# Mutating an antibody Fv against ClpS

The target was the ATP-dependent Clp protease adapter protein ClpS from Herpetosiphon: MNTRRDVATAEPQTTTDVELDFITLSDEELEKPYRVILQNDDITPMEVVVWVLEKVFEQSFEQAKRIMIEAHVKGHALVTILPFKEASARVYSAQSRARDMGFPLVLFLEPDF

The starting Fv, with heavy (HC) and light (LC) chains each numbered sequentially, was: VH: QVQLQESGPGLVKPSETLSLTCTVSGFSLRSHGLHWVRQAPGKGLEWLGVIFHNGFETYNTPFTSRLTISVDTSKNQFSLKLSSVTAADTAVYYCARNNESAIDHWGQGTLVTVSS VL: EIVLTQSPDFQSVTPKEKVTITCRASQSVNKVLHWYQQKPDQSPKLLIKHASQLVSGIPSRFSGSGSGTDFTLTINSLEAEDAATYYCQQAKKFPFTFGQGTKLEIK

Predicted structure:
Amino acid sequence: MNTRRDVATAEPQTTTDVELDFITLSDEELEKPYRVILQNDDITPMEVVVWVLEKVFEQSFEQAKRIMIEAHVKGHALVTILPFKEASARVYSAQSRARDMGFPLVLFLEPDF
Amino acid sequence: QVQLQESGPGLVKPSETLSLTCTVSGFSLRSHGLHWVRQAPGKGLEWLGVIFHNGFETYNTPFTSRLTISVDTSKNQFSLKLSSVTAADTAVYYCARNNESAIDHWGQGTLVTVSS
Amino acid sequence: EIVLTQSPDFQSVTPKEKVTITCRASQSVNKVLHWYQQKPDQSPKLLIKHASQLVSGIPSRFSGSGSGTDFTLTINSLEAEDAATYYCQQAKKFPFTFGQGTKLEIK
Repeated sequence: MNTRRDVATAEPQTTTDVELDFITLSDEELEKPYRVILQNDDITPMEVVVWVLEKVFEQSFEQAKRIMIEAHVKGHALVTILPFKEASARVYSAQSRARDMGFPLVLFLEPDF
Repeated sequence: QVQLQESGPGLVKPSETLSLTCTVSGFSLRSHGLHWVRQAPGKGLEWLGVIFHNGFETYNTPFTSRLTISVDTSKNQFSLKLSSVTAADTAVYYCARNNESAIDHWGQGTLVTVSS
Repeated sequence: EIVLTQSPDFQSVTPKEKVTITCRASQSVNKVLHWYQQKPDQSPKLLIKHASQLVSGIPSRFSGSGSGTDFTLTINSLEAEDAATYYCQQAKKFPFTFGQGTKLEIK
């Protein structure tokens, strides 16, 4: 992927540049598969991580526990693969739930193509 | 400013349910969870559990079958129910505010005695 | 469950002396360890969060250090009002746990 594609987070520029800089994703792009990656942090309690994985990503308790342990040991772990639109919504939901509790949980997306 | 106040009966009979209420003010229940901690007379602090308004709750292992913690945001209240109490449950009970995993504000505590 | 062991259990100290209290965790808690002061007949009060962060309003004679399994609370130049019981608490993993406490008295 090109390093300069500022899709959802790009700041608007001038009126002319705003029109050129606003990039909307096509339906095809929204359906591309992405890896949802859990990043380890040293603050979020393990049980909160497991709870988020169960609640937001529909992982079984045993799957969520394995993912959390892998992230703890290796620094990051694959949670699941989802279309970009769904992956983005669930990452936002997961991080929002943790933020509401005061924890800095991070997930991010990588193309699976 | 931030205030937490425990209330409830000071005497509970064995085998009955201990019920306490924590009334809070000066902060949003939607941004802070609440802990319950107890201290038997002359003893150390024992963490009981925590609840957040978003539905996360967890309890100390010995209490998972007897303890319920709940929140009512419309009343600015947290509640504790501990069933099947014995003399070992005699303690000062504290409600306390969570802030980034630390317990940054504590109520004054209420003594509950379990006695026949 | 993570067990926290404090040392000493009790210490009688002279005012203006330096006091050191240690807390050892049975497994790493990284920096997610907090210190509380409890004066007689009072609620606990947060002193230090995340191993070394002094809480607003706490006198600068209090400091904390450590990471992993070994942590220290230091009181430089003890004052009479510092007579209390001190607890460490970890929040890396549920259930949260407290050390057994260290009681400081003034000679």

All the structures and binding outcomes that follow came from computation, and none was measured.

## HC S101T and LC K93R

The first candidate combined HC S101T with LC K93R, and the modelled interface improved greatly. In CDR-L3, LC Lys93 had only grazed target Glu47, whereas arginine formed a salt bridge with it and lay against target Met46, probably helped by its longer reach. In CDR-H3, HC Ser101 had brushed target Phe103, while threonine, with its extra methyl, packed against target Ile43. HC Arg30 also gained a salt bridge to target Asp100, and HC Ser31 a hydrogen bond to the target's Arg99 backbone. Neither mutation could be credited alone, and both were carried forward.

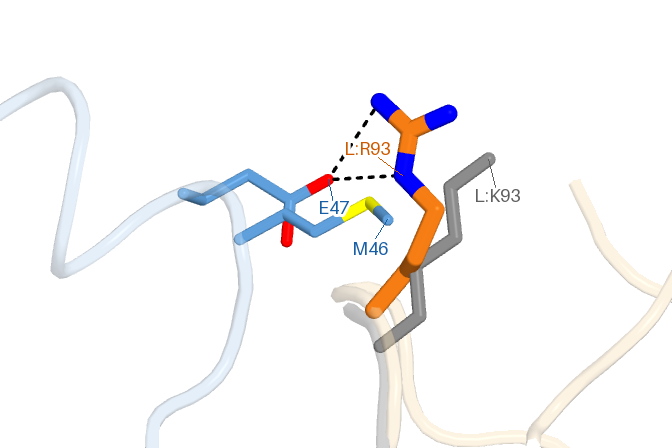
LC K93R beside target Met46 and Glu47, with the old side chain gray, the new one orange and target residues blue. Throughout, dashed lines are the polar contacts of just the one model drawn; a bond that most other predictions lack is treated as absent in the text.

## HC S31T

With HC S31T, in CDR-H1, the modelled interface held level. Serine had hydrogen-bonded to the target backbone at Arg99 and Asp100, while threonine merely skimmed target Asp100 and Met101. The HC Arg30 salt bridge went too, but HC Thr101 gained packing against target Phe103, perhaps in compensation. Serine stayed.

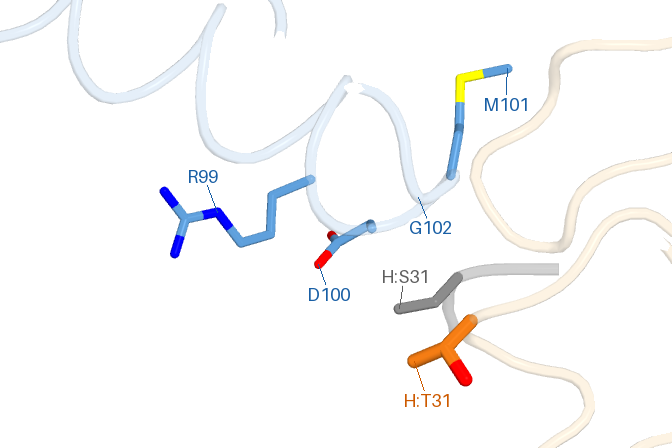
HC S31T beside target Arg99, Asp100, Met101 and Gly102.

## LC N30L

The calculation was indifferent to LC N30L. In CDR-L1, asparagine's hydrogen bond to target Asp42 gave way to leucine resting against target Asp42 and His72. Trading a polar bond for packing apparently came out even, and the mutation was not kept.

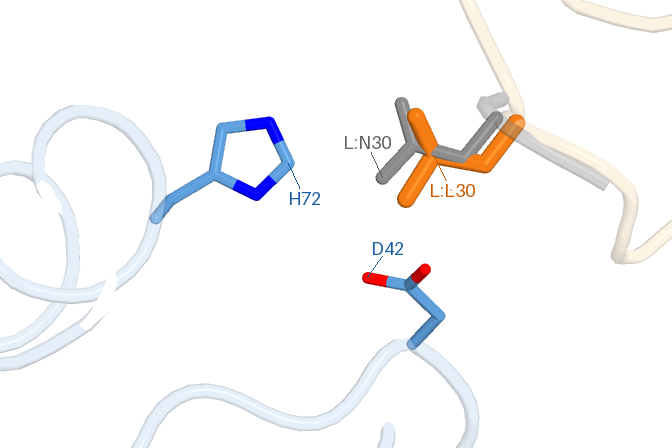
LC N30L near target Asp42 and His72.

## LC F94Q

LC F94Q was strongly disfavored by the calculation. This CDR-L3 phenylalanine had covered target Pro45 and Glu47, with its backbone hydrogen-bonded to the glutamate. Glutamine kept both glutamate contacts but lost the proline. The pose shifted, parting HC Asn54 from target Trp51 and LC Arg93 from target Met46.

Why would one ring matter so much? Aromatic faces stack well against proline, so this one probably helped set the antibody's orientation as a flexible amide could not. Phenylalanine was retained.

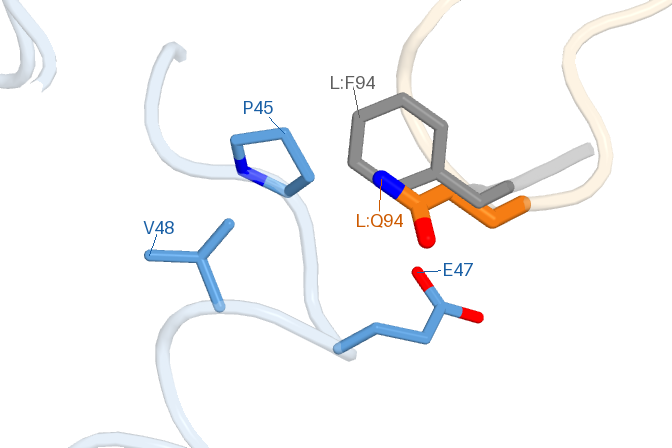
LC F94Q with target Pro45, Glu47 and Val48.

## HC F52L, HC T101D and LC F94I

When HC F52L, HC T101D and LC F94I came together, the modelled interface deteriorated sharply, and all were dropped. Beforehand, HC Phe52 in CDR-H2 had leaned on target Met101 and Phe103, HC Thr101 on target Ile43, and LC Phe94 on target Pro45 and Glu47. The candidate could not be placed reliably, so its contacts were unknown. Losing two rings and putting a charge beside an isoleucine were plausible costs.

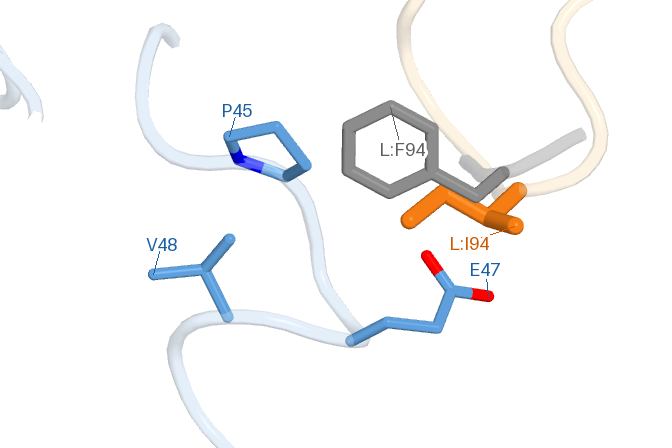
LC F94I laid onto the earlier design's pose, with target Pro45, Glu47 and Val48.

## HC R30K and HC S31T

Pairing HC R30K with HC S31T left the modelled interface about as good as the best design so far. Lysine preserved the charge but not arginine's salt bridge to target Asp100. Threonine kept the backbone-to-backbone bond with that aspartate but lost serine's bond to target Arg99. These CDR-H1 contacts therefore looked dispensable. Neither mutation was adopted.

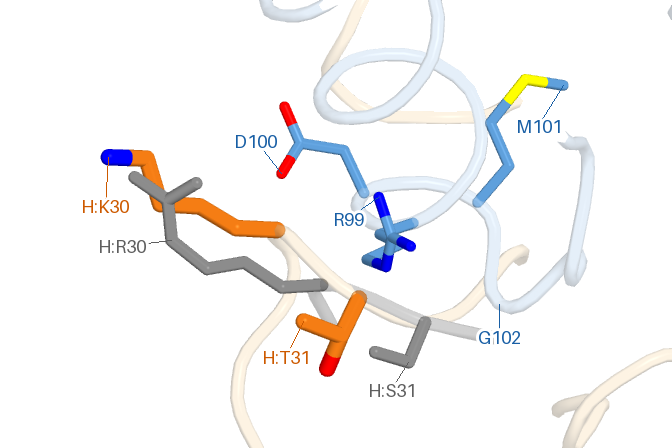
HC R30K and HC S31T near target Arg99, Asp100 and Met101.

## HC R30S, HC F52Y and HC H53F

The combination of HC R30S, F52Y and H53F was neither favored nor disfavored by the calculation. Target Asp100 lost its salt bridge with HC Arg30 and its packing with HC His53, whose replacement found no stable partner. HC Ser31 lost its hydrogen bonds too. HC Tyr52 held target Met101, though not Phe103, suggesting that a ring on the methionine mattered more than a grip on the aspartate. The candidate was set aside.

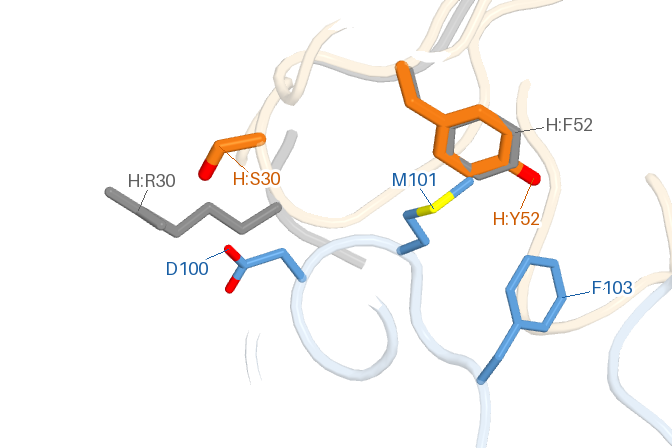
HC F52Y and HC R30S with target Asp100, Met101 and Phe103.

## HC S31T, HC F52Y and HC E100R

HC S31T, F52Y and E100R together made no real difference to the calculation. In CDR-H3, HC Glu100 had rested on target Ile43, whereas arginine hydrogen-bonded to the target's Gly102 backbone. HC Tyr52 stayed on target Met101, but the CDR-H1 hydrogen bonds and salt bridge disappeared, and HC Thr101 and LC His50 both left target Ile43. The new bond may have offset those losses. The best design so far stood.

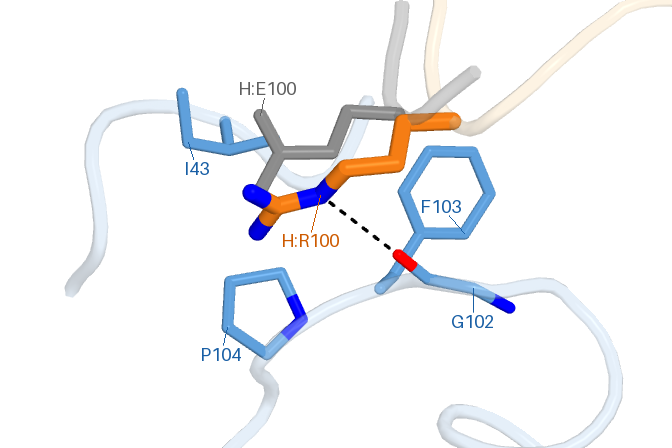
HC E100R among target Ile43, Gly102, Phe103 and Pro104.

## HC N98Q

Next came HC N98Q, and the modelled interface improved. The residue's own contacts explained little: asparagine had grazed target Phe103, and glutamine, one methylene longer, grazed both that ring and target Met101.

Elsewhere, HC Thr101 settled against target Phe103, LC Val32 met target Ile43, and LC Asn30 bonded to the target's Asp42 backbone, while HC Arg30 and Ser31 lost their polar contacts. This CDR-H3 change may have seated the antibody more snugly against the target's loops. It was carried forward.

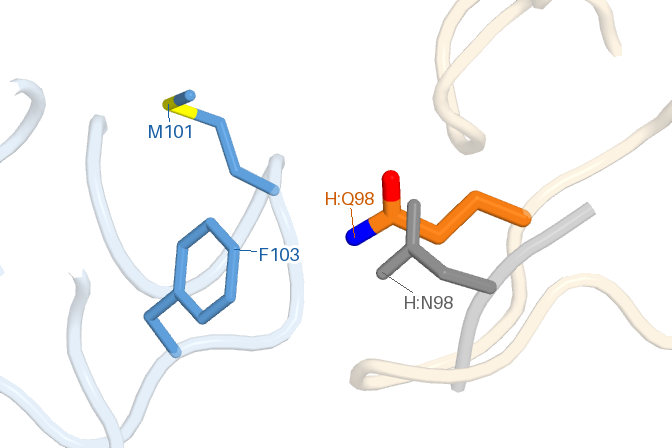
HC N98Q beside target Met101 and Phe103.

## HC F52I, HC Q98L and LC K92W

A candidate bearing HC F52I, HC Q98L and LC K92W was heavily disfavored by the calculation and discarded. In the best design so far, HC Phe52 had packed against target Met101, HC Gln98 had skimmed target Met101 and Phe103, and LC Lys92 in CDR-L3 had lain against target Asp42. No dependable pose emerged to separate the effects. The lost ring may have hurt, as may a bulky tryptophan replacing a positive charge beside an aspartate.

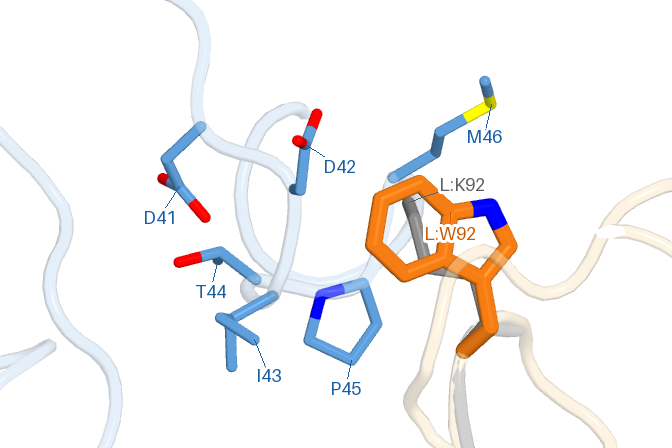
LC K92W laid onto the earlier design's pose, along target Asp41 through Met46.

## HC G55L, HC F56V and HC E100Y

The modelled interface deteriorated greatly with HC G55L, F56V and E100Y, and none was kept. HC Phe56, in CDR-H2, had spanned target Glu47, Val48, Trp51 and Met101. HC Gly55 had only brushed target Trp51, and HC Glu100 the target stretch from Met101 to Phe103. Valine was probably too small to replace the ring, but with the new pose uncertain, crowding from leucine or tyrosine was also possible.

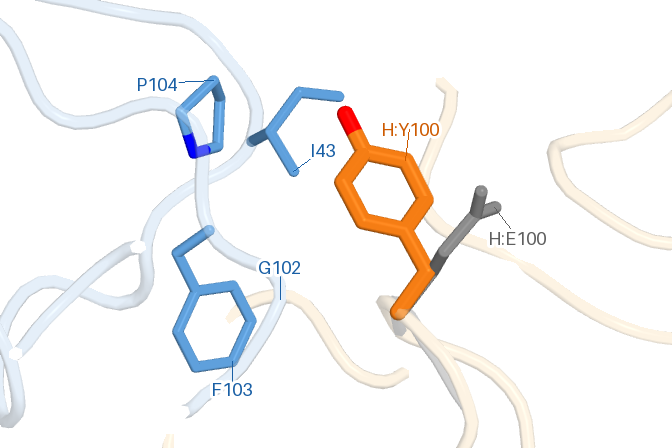
HC E100Y laid onto the earlier design's pose, with target Ile43, Gly102, Phe103 and Pro104.

## HC R30S, LC K92S and LC F94W

Combining HC R30S, LC K92S and LC F94W made the modelled interface much worse, leaving no trustworthy pose. HC Arg30 had hardly reached target Asp100, and serine there had been tolerated earlier, so suspicion fell on the LC. Serine may have been too short to replace LC Lys92 against target Asp42, and tryptophan too large to fit like LC Phe94 against target Pro45. This candidate went no further.

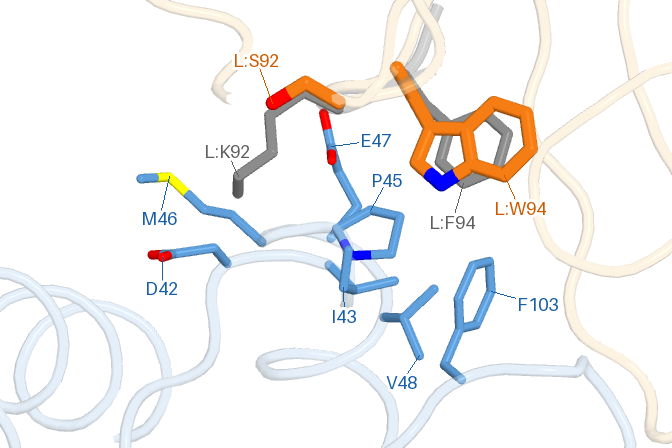
LC F94W and LC K92S near target Asp42, Ile43, Pro45 and Glu47.

## HC S31T, HC F52Y and LC Q53E

Together, HC S31T, HC F52Y and LC Q53E were favored by the calculation. Their own contacts scarcely changed: HC Thr31 grazed target Asp100 as serine had, HC Tyr52 kept a ring on target Met101, and LC position 53, in CDR-L2, had no lasting contact before or after.

HC Gln98, however, gained a hydrogen bond to the target's Met101 backbone. Both HC mutations had appeared in neutral candidates, so they may have needed that glutamine, or the LC glutamate may have acted indirectly. All three were carried forward.

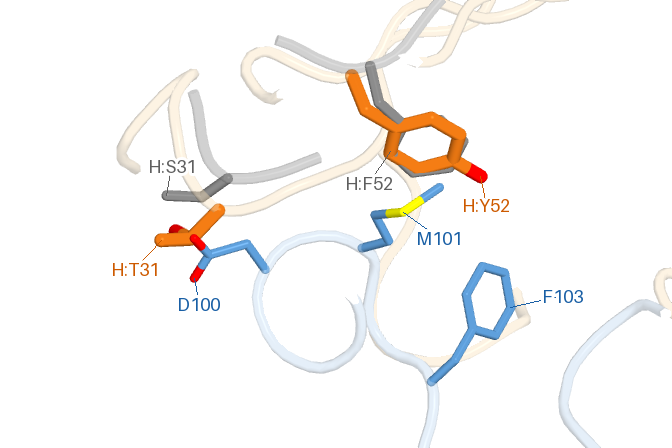
HC F52Y and HC S31T beside target Asp100, Met101 and Phe103.

## HC N54W and LC F94N

With HC N54W and LC F94N, the modelled interface deteriorated severely, and the pair was rejected. HC Asn54, in CDR-H2, had nestled against target Trp51 and Met101 while hydrogen-bonding to the target's Arg97 backbone. The new contacts could not be assigned with confidence. Tryptophan may have crowded that site, but removing the LC Phe94 ring from target Pro45 could have sufficed, judging by LC F94Q.

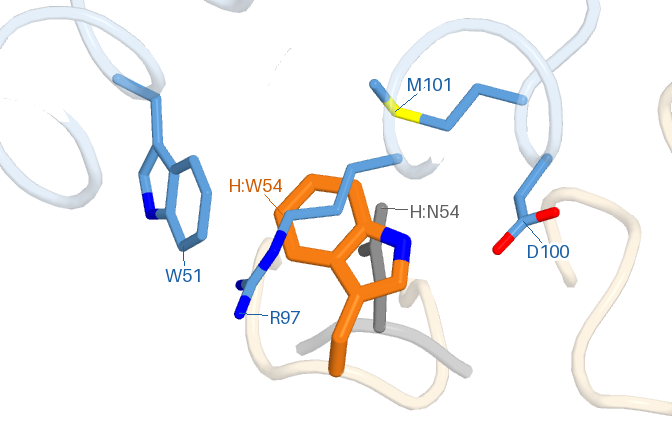
HC N54W with target Trp51, Arg97, Asp100 and Met101.

## HC N54E and LC K92F

HC N54E with LC K92F came out even in the calculation. Glutamate gave up asparagine's hydrogen bond and brought a like charge near target Asp100, but packed more widely, across target Trp51, Arg97, Asp100 and Met101. Phenylalanine preserved lysine's packing against target Asp42 and Ile43 while losing its bond to the target's Thr44 backbone. HC Tyr52 also reached target Phe103. Extra packing seemingly balanced the polar costs, and the best design so far remained.

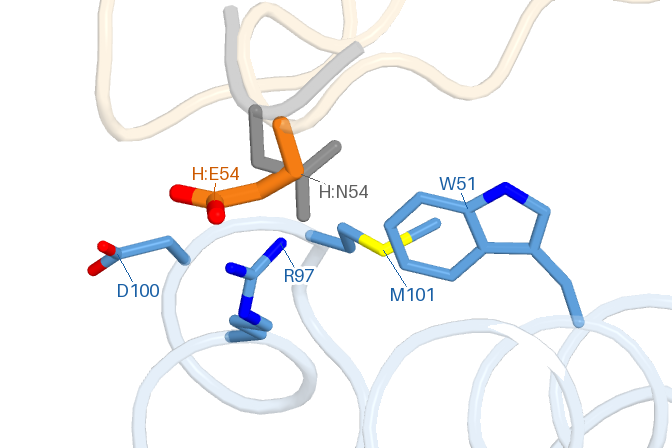
HC N54E among target Trp51, Arg97, Asp100 and Met101.

## HC F56R, LC N30R and LC K92F

The calculation strongly disfavored HC F56R with LC N30R and LC K92F, so they were not taken up. No reliable pose was obtained. LC K92F had been tolerated in another pairing, which pointed toward the arginines. One replaced HC Phe56 on the largely nonpolar patch of target Val48, Trp51 and Met101, where burying a charge would be costly. The other replaced compact LC Asn30, which had bonded to the target's Asp42 backbone.

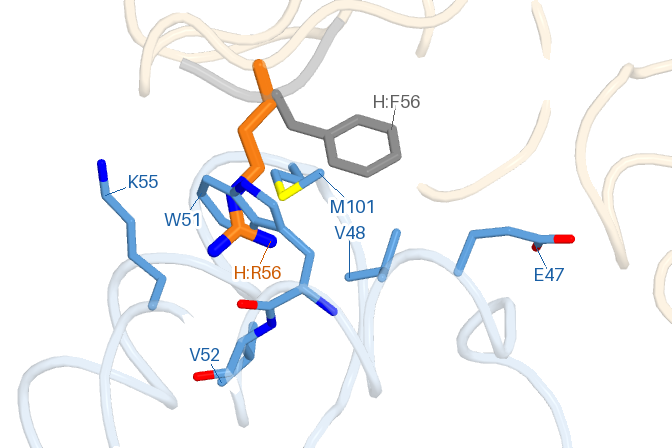
HC F56R laid onto the earlier design's pose, with target Glu47, Val48, Trp51 and Met101.

## HC S31T, F52Y, N98Q and S101T with LC Q53E and K93R

The best design overall carried these six mutations. Its interface was confidently predicted, and the calculation favored it greatly over the start.

Its sequence was: VH: QVQLQESGPGLVKPSETLSLTCTVSGFSLRTHGLHWVRQAPGKGLEWLGVIYHNGFETYNTPFTSRLTISVDTSKNQFSLKLSSVTAADTAVYYCARQNETAIDHWGQGTLVTVSS VL: EIVLTQSPDFQSVTPKEKVTITCRASQSVNKVLHWYQQKPDQSPKLLIKHASELVSGIPSRFSGSGSGTDFTLTINSLEAEDAATYYCQQAKRFPFTFGQGTKLEIK

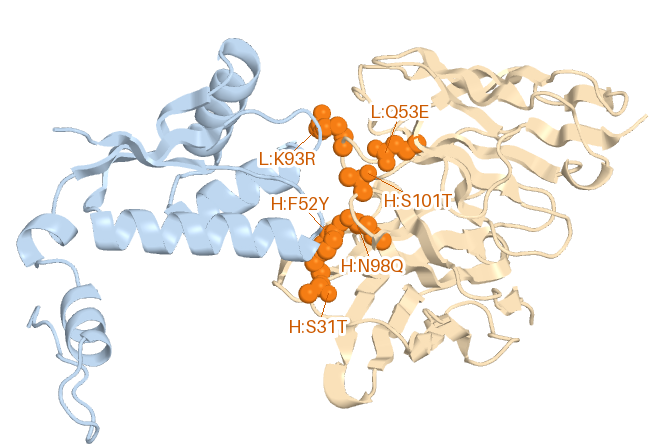
The whole final complex, with the target pale blue, the binder pale orange and side chains that differ from the start as orange spheres.

So what did ClpS want from a binder? The predictions favored aromatic rings at three places: LC Phe94 against target Pro45 and Glu47, HC Phe56 across the helical surface of target Val48, Trp51 and Met101, and tyrosine or phenylalanine at HC position 52 against target Met101. Only LC Phe94 was probed by a single mutation.

Around those rings, they favored amides that bonded to the target backbone: HC Asn54 to target Arg97, HC Gln98 to target Met101, and LC Asn30 to target Asp42. LC Arg93 supplied a positive partner for target Glu47, LC Lys92 stretched along target Asp42 to Thr44, and the small branched LC Val32 and HC Thr101 met target Ile43 and Phe103, respectively.

Polar contacts from CDR-H1 appeared optional. The thing to avoid was replacing the three rings with aliphatic, polar or charged side chains: every candidate that did so was strongly disfavored by the calculation, as was the combination that included tryptophan at LC position 94.